User: The target is a nucleotidyltransferase domain-containing protein from Thermotogota.

Target sequence: MPVRSLDSSVMKWPSKKEIIEALKNWSDELFNDRNTLAVGYFGSYARGNYGVGSDLDVITIIKETNTPFEKRGINWGLFAIPVPVDLLIYTIDEWRKMKKEKSHFALKVEDEVVWLFKKADF

Starting nanobody, numbered sequentially like the target: EVQLVESGGGLVQPGGSLRLSCAASGYTVSDYAHGWYRQAPGKGREFVAAILRSGYTNYADSVKGRFTISRDNSKNTVYLQMNSLRAEDTAVYYCAASKIGDPSADYWGQGTQVTVSS

Backbone model:
Amino acid sequence: MPVRSLDSSVMKWPSKKEIIEALKNWSDELFNDRNTLAVGYFGSYARGNYGVGSDLDVITIIKETNTPFEKRGINWGLFAIPVPVDLLIYTIDEWRKMKKEKSHFALKVEDEVVWLFKKADF
Amino acid sequence: EVQLVESGGGLVQPGGSLRLSCAASGYTVSDYAHGWYRQAPGKGREFVAAILRSGYTNYADSVKGRFTISRDNSKNTVYLQMNSLRAEDTAVYYCAASKIGDPSADYWGQGTQVTVSS
């Protein structure tokens, strides 16, 4: 039988089910946003080899933005997801270009991504 | 002129309860996602609870079953009901509002102190 620690300072990590449910609810806030075309997750959670402390890798494809890439993830309401999130935001033109150019990153993501939603013009 | 004003903090004994309020002005609470965060002395800011526009709620594991986030749209106010309080819940509690997908719409209150002590 497992022995529970009495030390409440030990960090508890949510299950994959809890994390993905939170992500799905977060993504629903974006589904009706006309600028958002697709949301998915990739990396260790998509491959099934995540561990305690693993960041959730999220990719979001948008129609357009004037925001520089490095500033796009600021203030996207990630507080609704109970683990740290690495949020990557690409415009559809950027994403298509990366795939056409066979970027190693884009090919890896396409191989493992689990899309929560994809709109018709994606 | 968006403002978030927290209230309801104070000193409480272990096992006690408090209800924090986050009164919003300058926007409609049903149009935004809201969260509660806390910061204990010498520690970083920690997620506590969130409520999305849809009404979906989420909690840090350390508070699940003890804390409840809610909102009252008629009062334009978000609440955190805190039950079965423990010494480790001692912190400054902050209310936050965000419109997911809009990086310019991120607002924070001033914080309210919660102290759990015999």

All structures here are model-generated, and the effects on binding are predicted from them rather than measured.

What happens with aspartate in place of the binder's Asn58?

Reply: Computed binding goes down. Asn58, in CDR2, hydrogen-bonds to the backbone of target Ala80, whereas the variant has no reliable pose. Aspartate is similar in size but is charged and cannot donate a side-chain hydrogen bond, which may explain the loss. The starting design remains the parent, the best design so far and the basis for the next mutation.

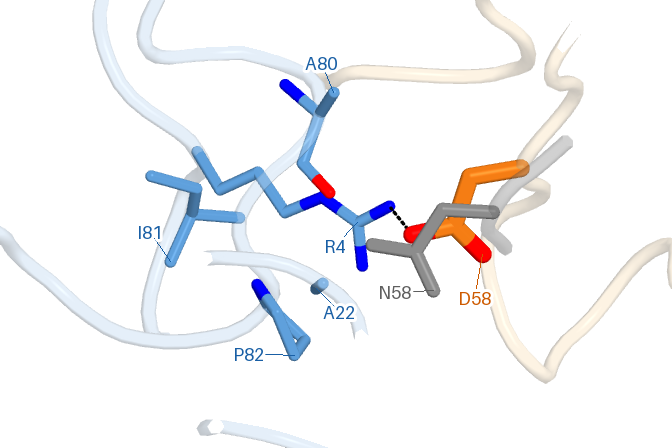
Aspartate (orange) in place of Asn58 (gray), with target residues including Ala80 and Pro82 in blue. Throughout, dashed lines are the polar contacts of just the one model drawn; the text goes by what most predictions agree on, which may be fewer bonds.

User: What about arginine in place of Gly101, in CDR3?

Reply: It is predicted to bind worse. Gly101 only grazes target Leu30 and Trp76, and the arginine variant cannot be placed with confidence. The loop may lack room for a long side chain here, or may need glycine's backbone flexibility.

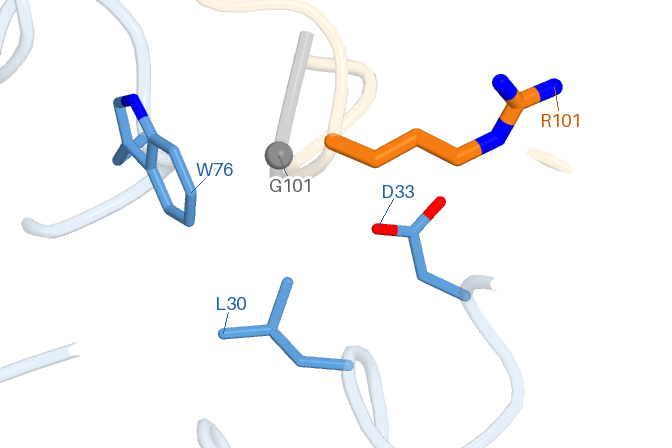
Arginine in place of Gly101, with target Leu30, Asp33 and Trp76.

User: And isoleucine in place of Leu52, in CDR2?

Reply: Predicted affinity falls. Leu52 rests against target Asn25, Glu29 and Ala80, while isoleucine leaves the pose uncertain. Both are hydrophobic and equal in size, but isoleucine branches nearer the backbone, so shape seems to matter.

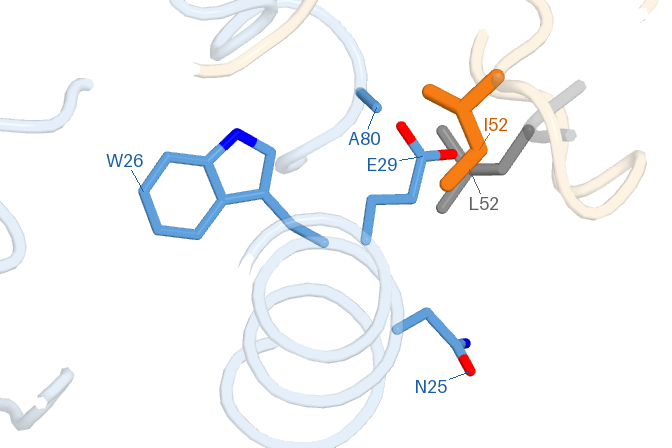
Isoleucine in place of Leu52, with target Asn25, Glu29 and Ala80.

User: How does lysine in place of Gly101 fare?

Reply: It is predicted to be harmful. Glycine's faint contact with target Leu30 and Trp76 again gives way to an unsettled pose. Lysine and arginine are both long and positive, so these steps cannot separate size, charge and lost flexibility.

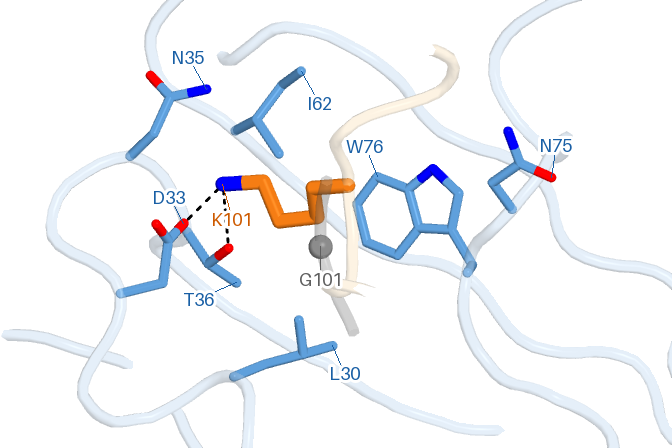
Lysine in place of Gly101, with target Leu30, Asp33 and Trp76.

User: What does leucine in place of Tyr56 do?

Reply: It is predicted to destabilize the complex. This CDR2 tyrosine lies along a target helix at Glu21, Ala22 and Asn25, and no dependable pose emerges with leucine. A broad ring with a polar tip may suit that partly polar surface better.

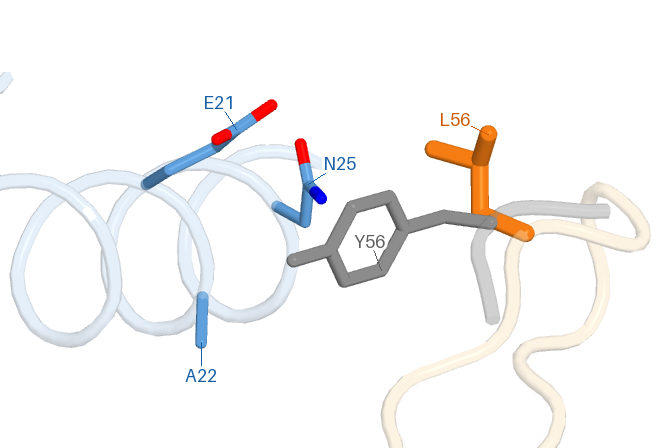
Leucine in place of Tyr56, with target Glu21, Ala22 and Asn25.

User: And phenylalanine in place of Ile100, in CDR3?

Reply: The variant is predicted to bind worse. Ile100 nestles among target Trp26, Glu29, Leu30 and Trp76, a largely hydrophobic patch. With phenylalanine the placement becomes doubtful, perhaps because a rigid ring is too bulky there.

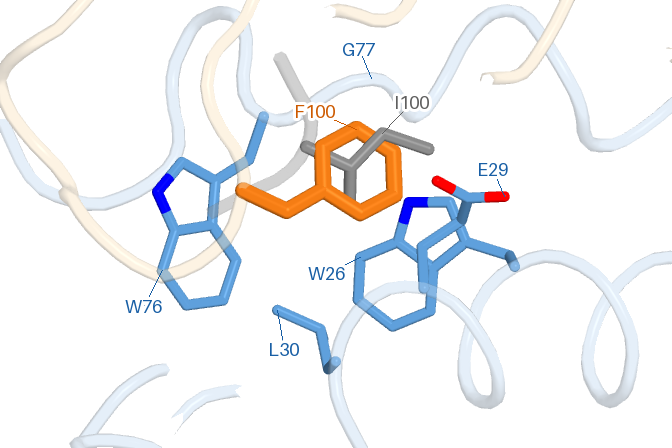
Phenylalanine in place of Ile100, with target Trp26, Leu30 and Trp76.

User: What about isoleucine in place of Asn58?

Reply: Predicted affinity stays about the same, and the parent is kept. Isoleucine trades the hydrogen bond to target Ala80 for packing against that residue. The pose shifts, and binder Leu52 loses its own contact with Ala80. The new packing may roughly offset these losses.

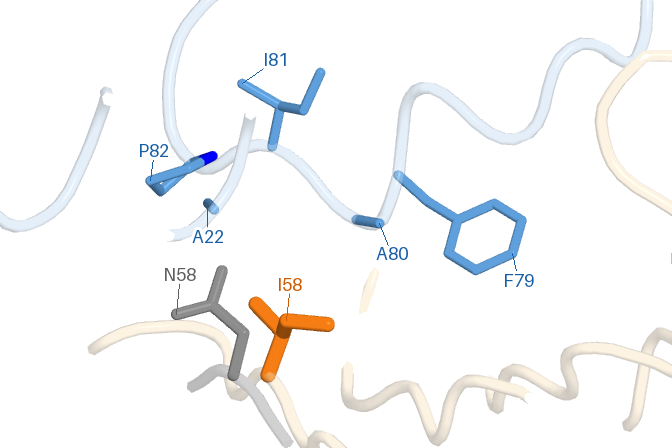
Isoleucine in place of Asn58, with target Phe79, Ala80 and Pro82.

User: And tyrosine in place of Ile100?

Reply: Computed binding goes down. Isoleucine's fit against target Trp26, Glu29, Leu30 and Trp76 is replaced by no clear arrangement. Together with phenylalanine, this suggests that the patch prefers a smaller, aliphatic side chain.

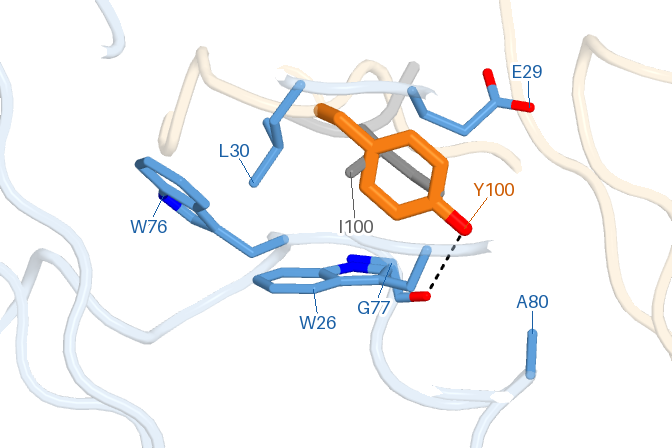
Tyrosine in place of Ile100, with target Trp26, Leu30 and Trp76.

User: What happens with isoleucine in place of Asp102, in CDR3?

Reply: It is predicted to bind better and becomes the parent. Asp102 only brushes target Asn75, and isoleucine has no consistent partner at this step, so direct contacts do not explain the gain. Elsewhere, binder Tyr37 gains a hydrogen bond to the backbone of target Phe79, and binder Ala96 and Phe47 meet target Phe79 and Pro82, respectively. Binder Ala50 and Leu52 lose some packing, and Arg53 loses its bond to the backbone of target Glu29. Removing the charge may let the binder settle differently.

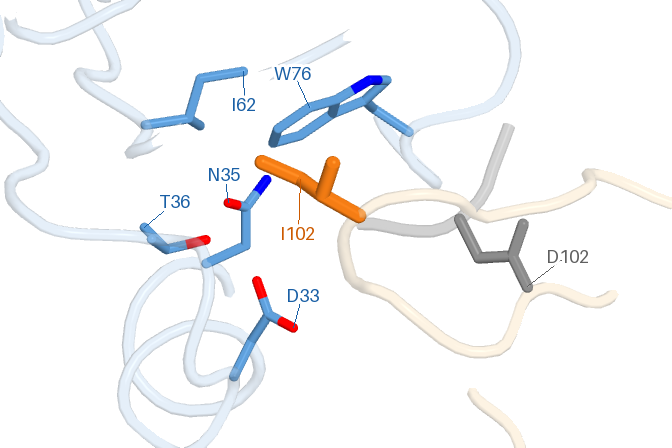
Isoleucine in place of Asp102, with target Asp33, Asn35 and Ile62.

User: On that parent, how does valine in place of Asn58 fare?

Reply: Predicted affinity falls. Valine touches target Pro82 but gives up the hydrogen bond to Ala80. Binder Arg53 regains its bond to the backbone of target Glu29, but binder Ala96 leaves target Phe79, and binder Asp106 loses a hydrogen bond to target Gly77. The new packing apparently does not compensate.

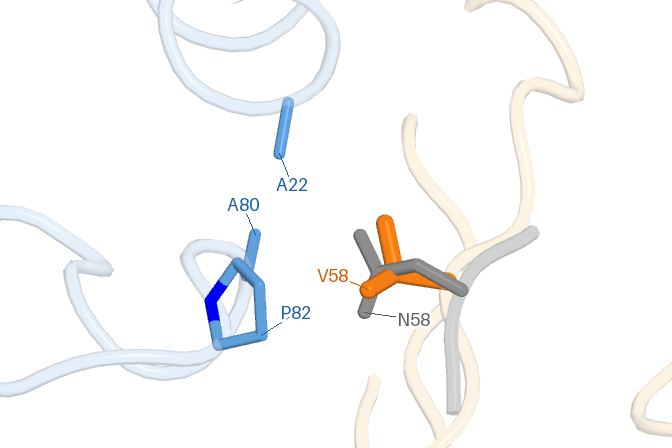
Valine in place of Asn58, with target Ala22, Ala80 and Pro82.

User: And serine in place of Leu52?

Reply: This is predicted to be very harmful. Leucine contacts target Asn25 in this parent, and the serine variant has no trustworthy pose. A small polar side chain probably cannot fill the space that leucine occupies.

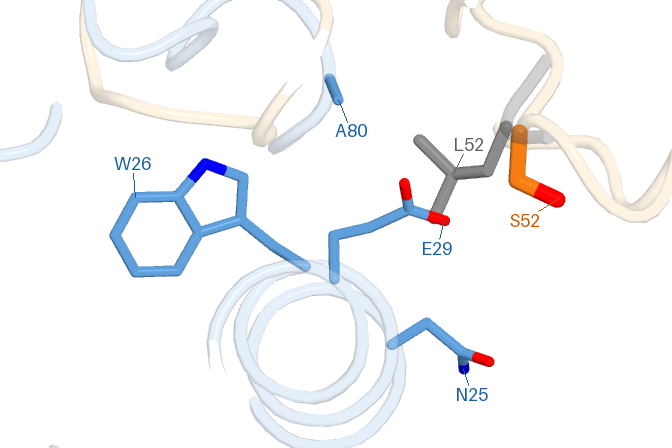
Serine in place of Leu52, overlaid on the parent's pose, with target Asn25, Glu29 and Ala80.

User: What does isoleucine in place of Asp106, in CDR3, do?

Reply: It is predicted to stabilize the complex and is carried forward. Aspartate contacts target Asn75 and Phe79 and hydrogen-bonds to the backbone of Gly77. Isoleucine keeps the packing without that bond, suggesting that a nonpolar neighbor suits Phe79 better than a charge does. Nearby, binder Phe47 moves from target Phe79 and Pro82 to Ala80. Binder Ala50 and Leu52 regain target Phe79 and Ala80, respectively, while binder Tyr37 loses its hydrogen bond.

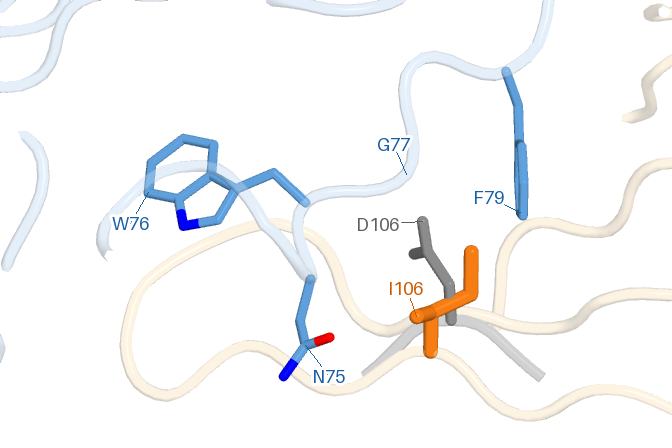
Isoleucine in place of Asp106, with target Asn75, Gly77 and Phe79.

User: What about phenylalanine in place of Leu52?

Reply: Computed binding goes down sharply. Leucine now sits among target Asn25, Glu29, Phe79 and Ala80, whereas the variant's position cannot be pinned down. The ring may be too large or too flat for this space.

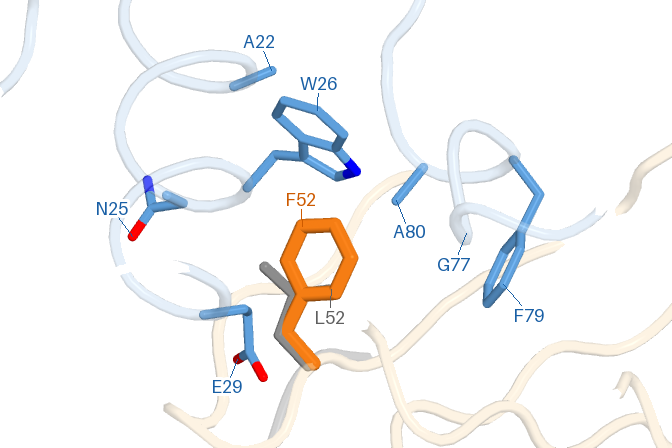
Phenylalanine in place of Leu52, with target Asn25, Glu29, Phe79 and Ala80.

User: And glutamate in place of Arg53, in CDR2?

Reply: It is predicted to bind far worse. Arg53 holds target Glu29 through a salt bridge, hydrogen bonds and packing. Glutamate instead puts negative charges side by side, so repulsion is the likely cause. Binder Ser54 picks up a hydrogen bond to Glu29, but CDR3 loses contacts with target Trp76 and Gly77.

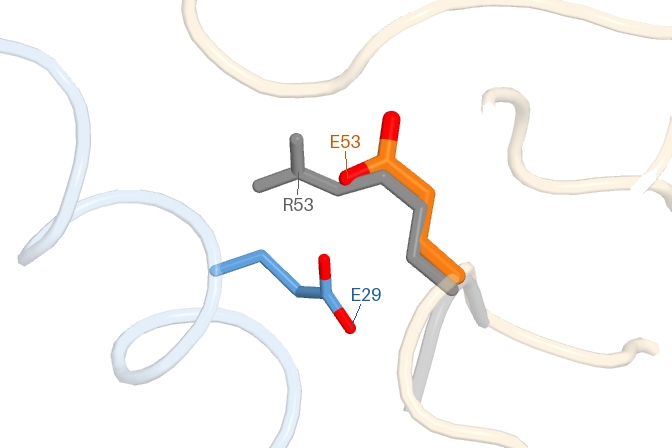
Glutamate in place of Arg53, with target Glu29.

User: How does methionine in place of Leu52 fare?

Reply: Predicted affinity falls steeply. Of leucine's target partners, Asn25, Glu29, Phe79 and Ala80, methionine keeps only Glu29. The pose shifts, and CDR3 loses contacts with target Trp76, Gly77 and Phe79. Leucine's particular shape may help seat the whole binder.

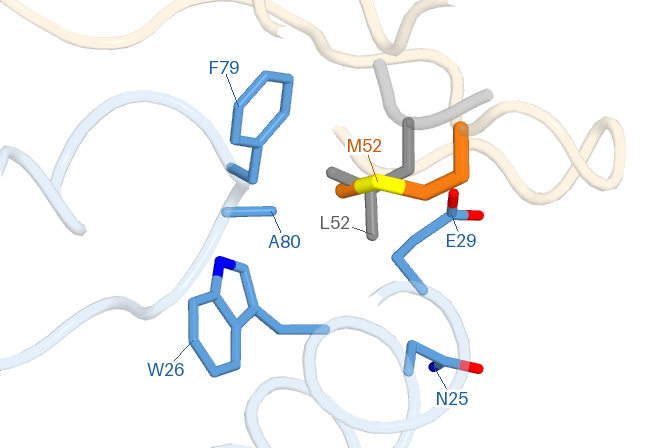
Methionine in place of Leu52, with target Asn25, Glu29, Phe79 and Ala80.

User: What about threonine in place of Arg53?

Reply: Computed binding goes up, making this the parent. Threonine keeps the packing and the hydrogen bond from its own backbone to target Glu29. A hydrogen bond from its hydroxyl to Glu29 replaces arginine's salt bridge and bond to that residue's backbone. Binder Ser98 and Ile100 lose contacts with target Gly77. A short donor may engage Glu29 at less cost in flexibility than a long arginine.

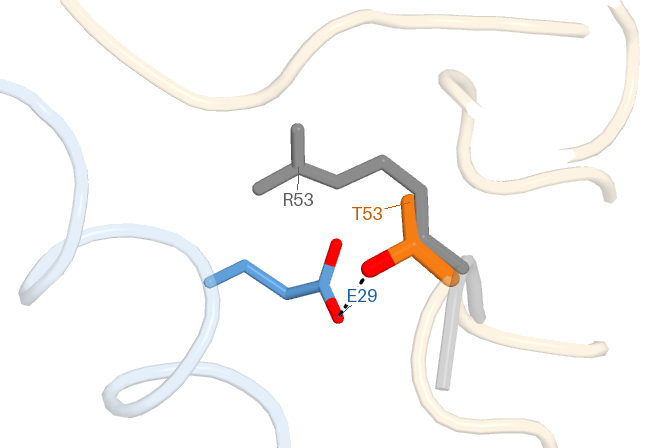
Threonine in place of Arg53, with target Glu29.

User: With this parent, what does valine in place of Asn58 do?

Reply: It is predicted to destabilize the complex greatly. Valine lies against target Ala80 and Pro82 but cannot make asparagine's hydrogen bond to the Ala80 backbone. Binder Phe47 and Tyr56 also part from target Ala80, and binder Ala96 from target Phe79. This wider loss of packing may explain why the penalty is larger than before.

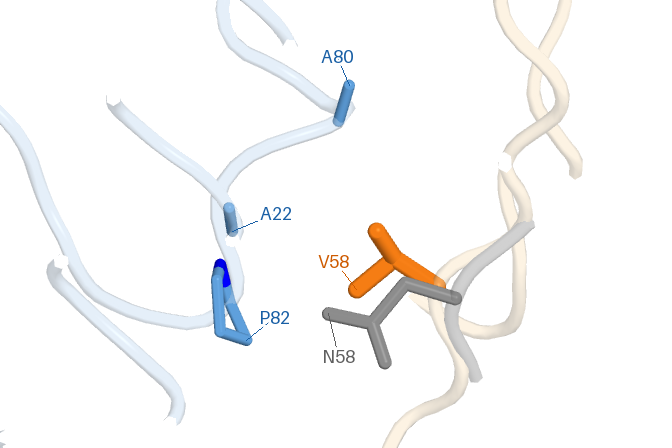
Valine in place of Asn58, with target Ala22, Ala80 and Pro82.

User: And leucine in place of Ile106?

Reply: The mutation is predicted to be helpful and is kept. In this parent isoleucine touches only target Asn75, while leucine also reaches Phe79. Branching farther from the backbone may help it span the two.

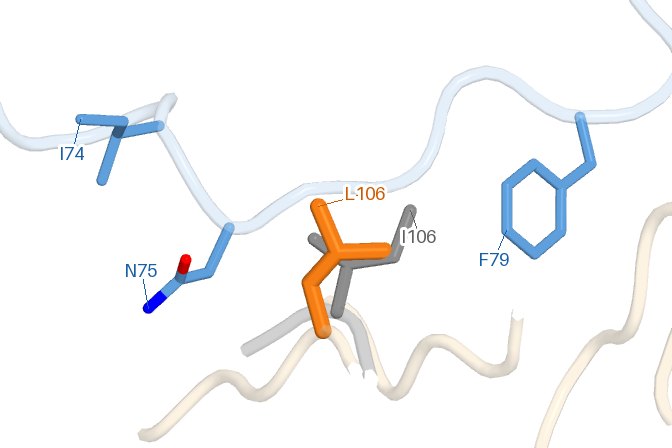
Leucine in place of Ile106, with target Ile74, Asn75 and Phe79.

User: Which design is best overall?

Reply: The one with threonine in place of Arg53, isoleucine in place of Asp102 and leucine in place of Asp106. It is predicted to bind far better than the start, with a confidently modelled interface.

Final sequence: EVQLVESGGGLVQPGGSLRLSCAASGYTVSDYAHGWYRQAPGKGREFVAAILTSGYTNYADSVKGRFTISRDNSKNTVYLQMNSLRAEDTAVYYCAASKIGIPSALYWGQGTQVTVSS

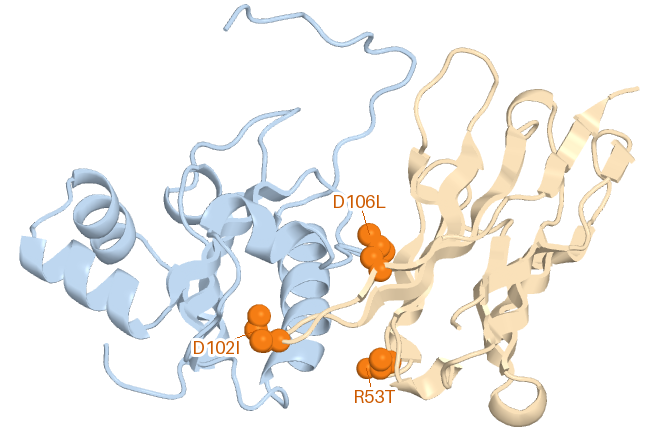
The final complex, with the target pale blue, the binder pale orange and the side chains that differ from the start as orange spheres.

User: What does this target want from a binder?

Reply: The predictions favor a mostly nonpolar cradle for the target loop at Phe79 and Ala80. Binder Ala33, Tyr37, Ala50, Ala96, Ser98 and Leu106 surround Phe79, while binder Phe47, Leu52, Tyr56 and Asn58 meet Ala80.

In CDR2, they favor leucine specifically at 52, a short hydrogen-bond donor at 53 facing target Glu29, and tyrosine over leucine at 56. At 58 they favor asparagine's hydrogen bond, though isoleucine does about as well in the starting design.

In CDR3, they favor isoleucine at 100 against target Trp26, Leu30 and Trp76, and glycine at 101, whose backbone hydrogen-bonds to Trp76 in the final model. Aliphatic side chains are preferred to aspartate at 106 and at 102, which ends up against target Asn35 and Ile62.

The predictions argue against aromatic rings at 52 or 100, long positive side chains at 101, valine at 58, and negative charge at 58 or especially 53.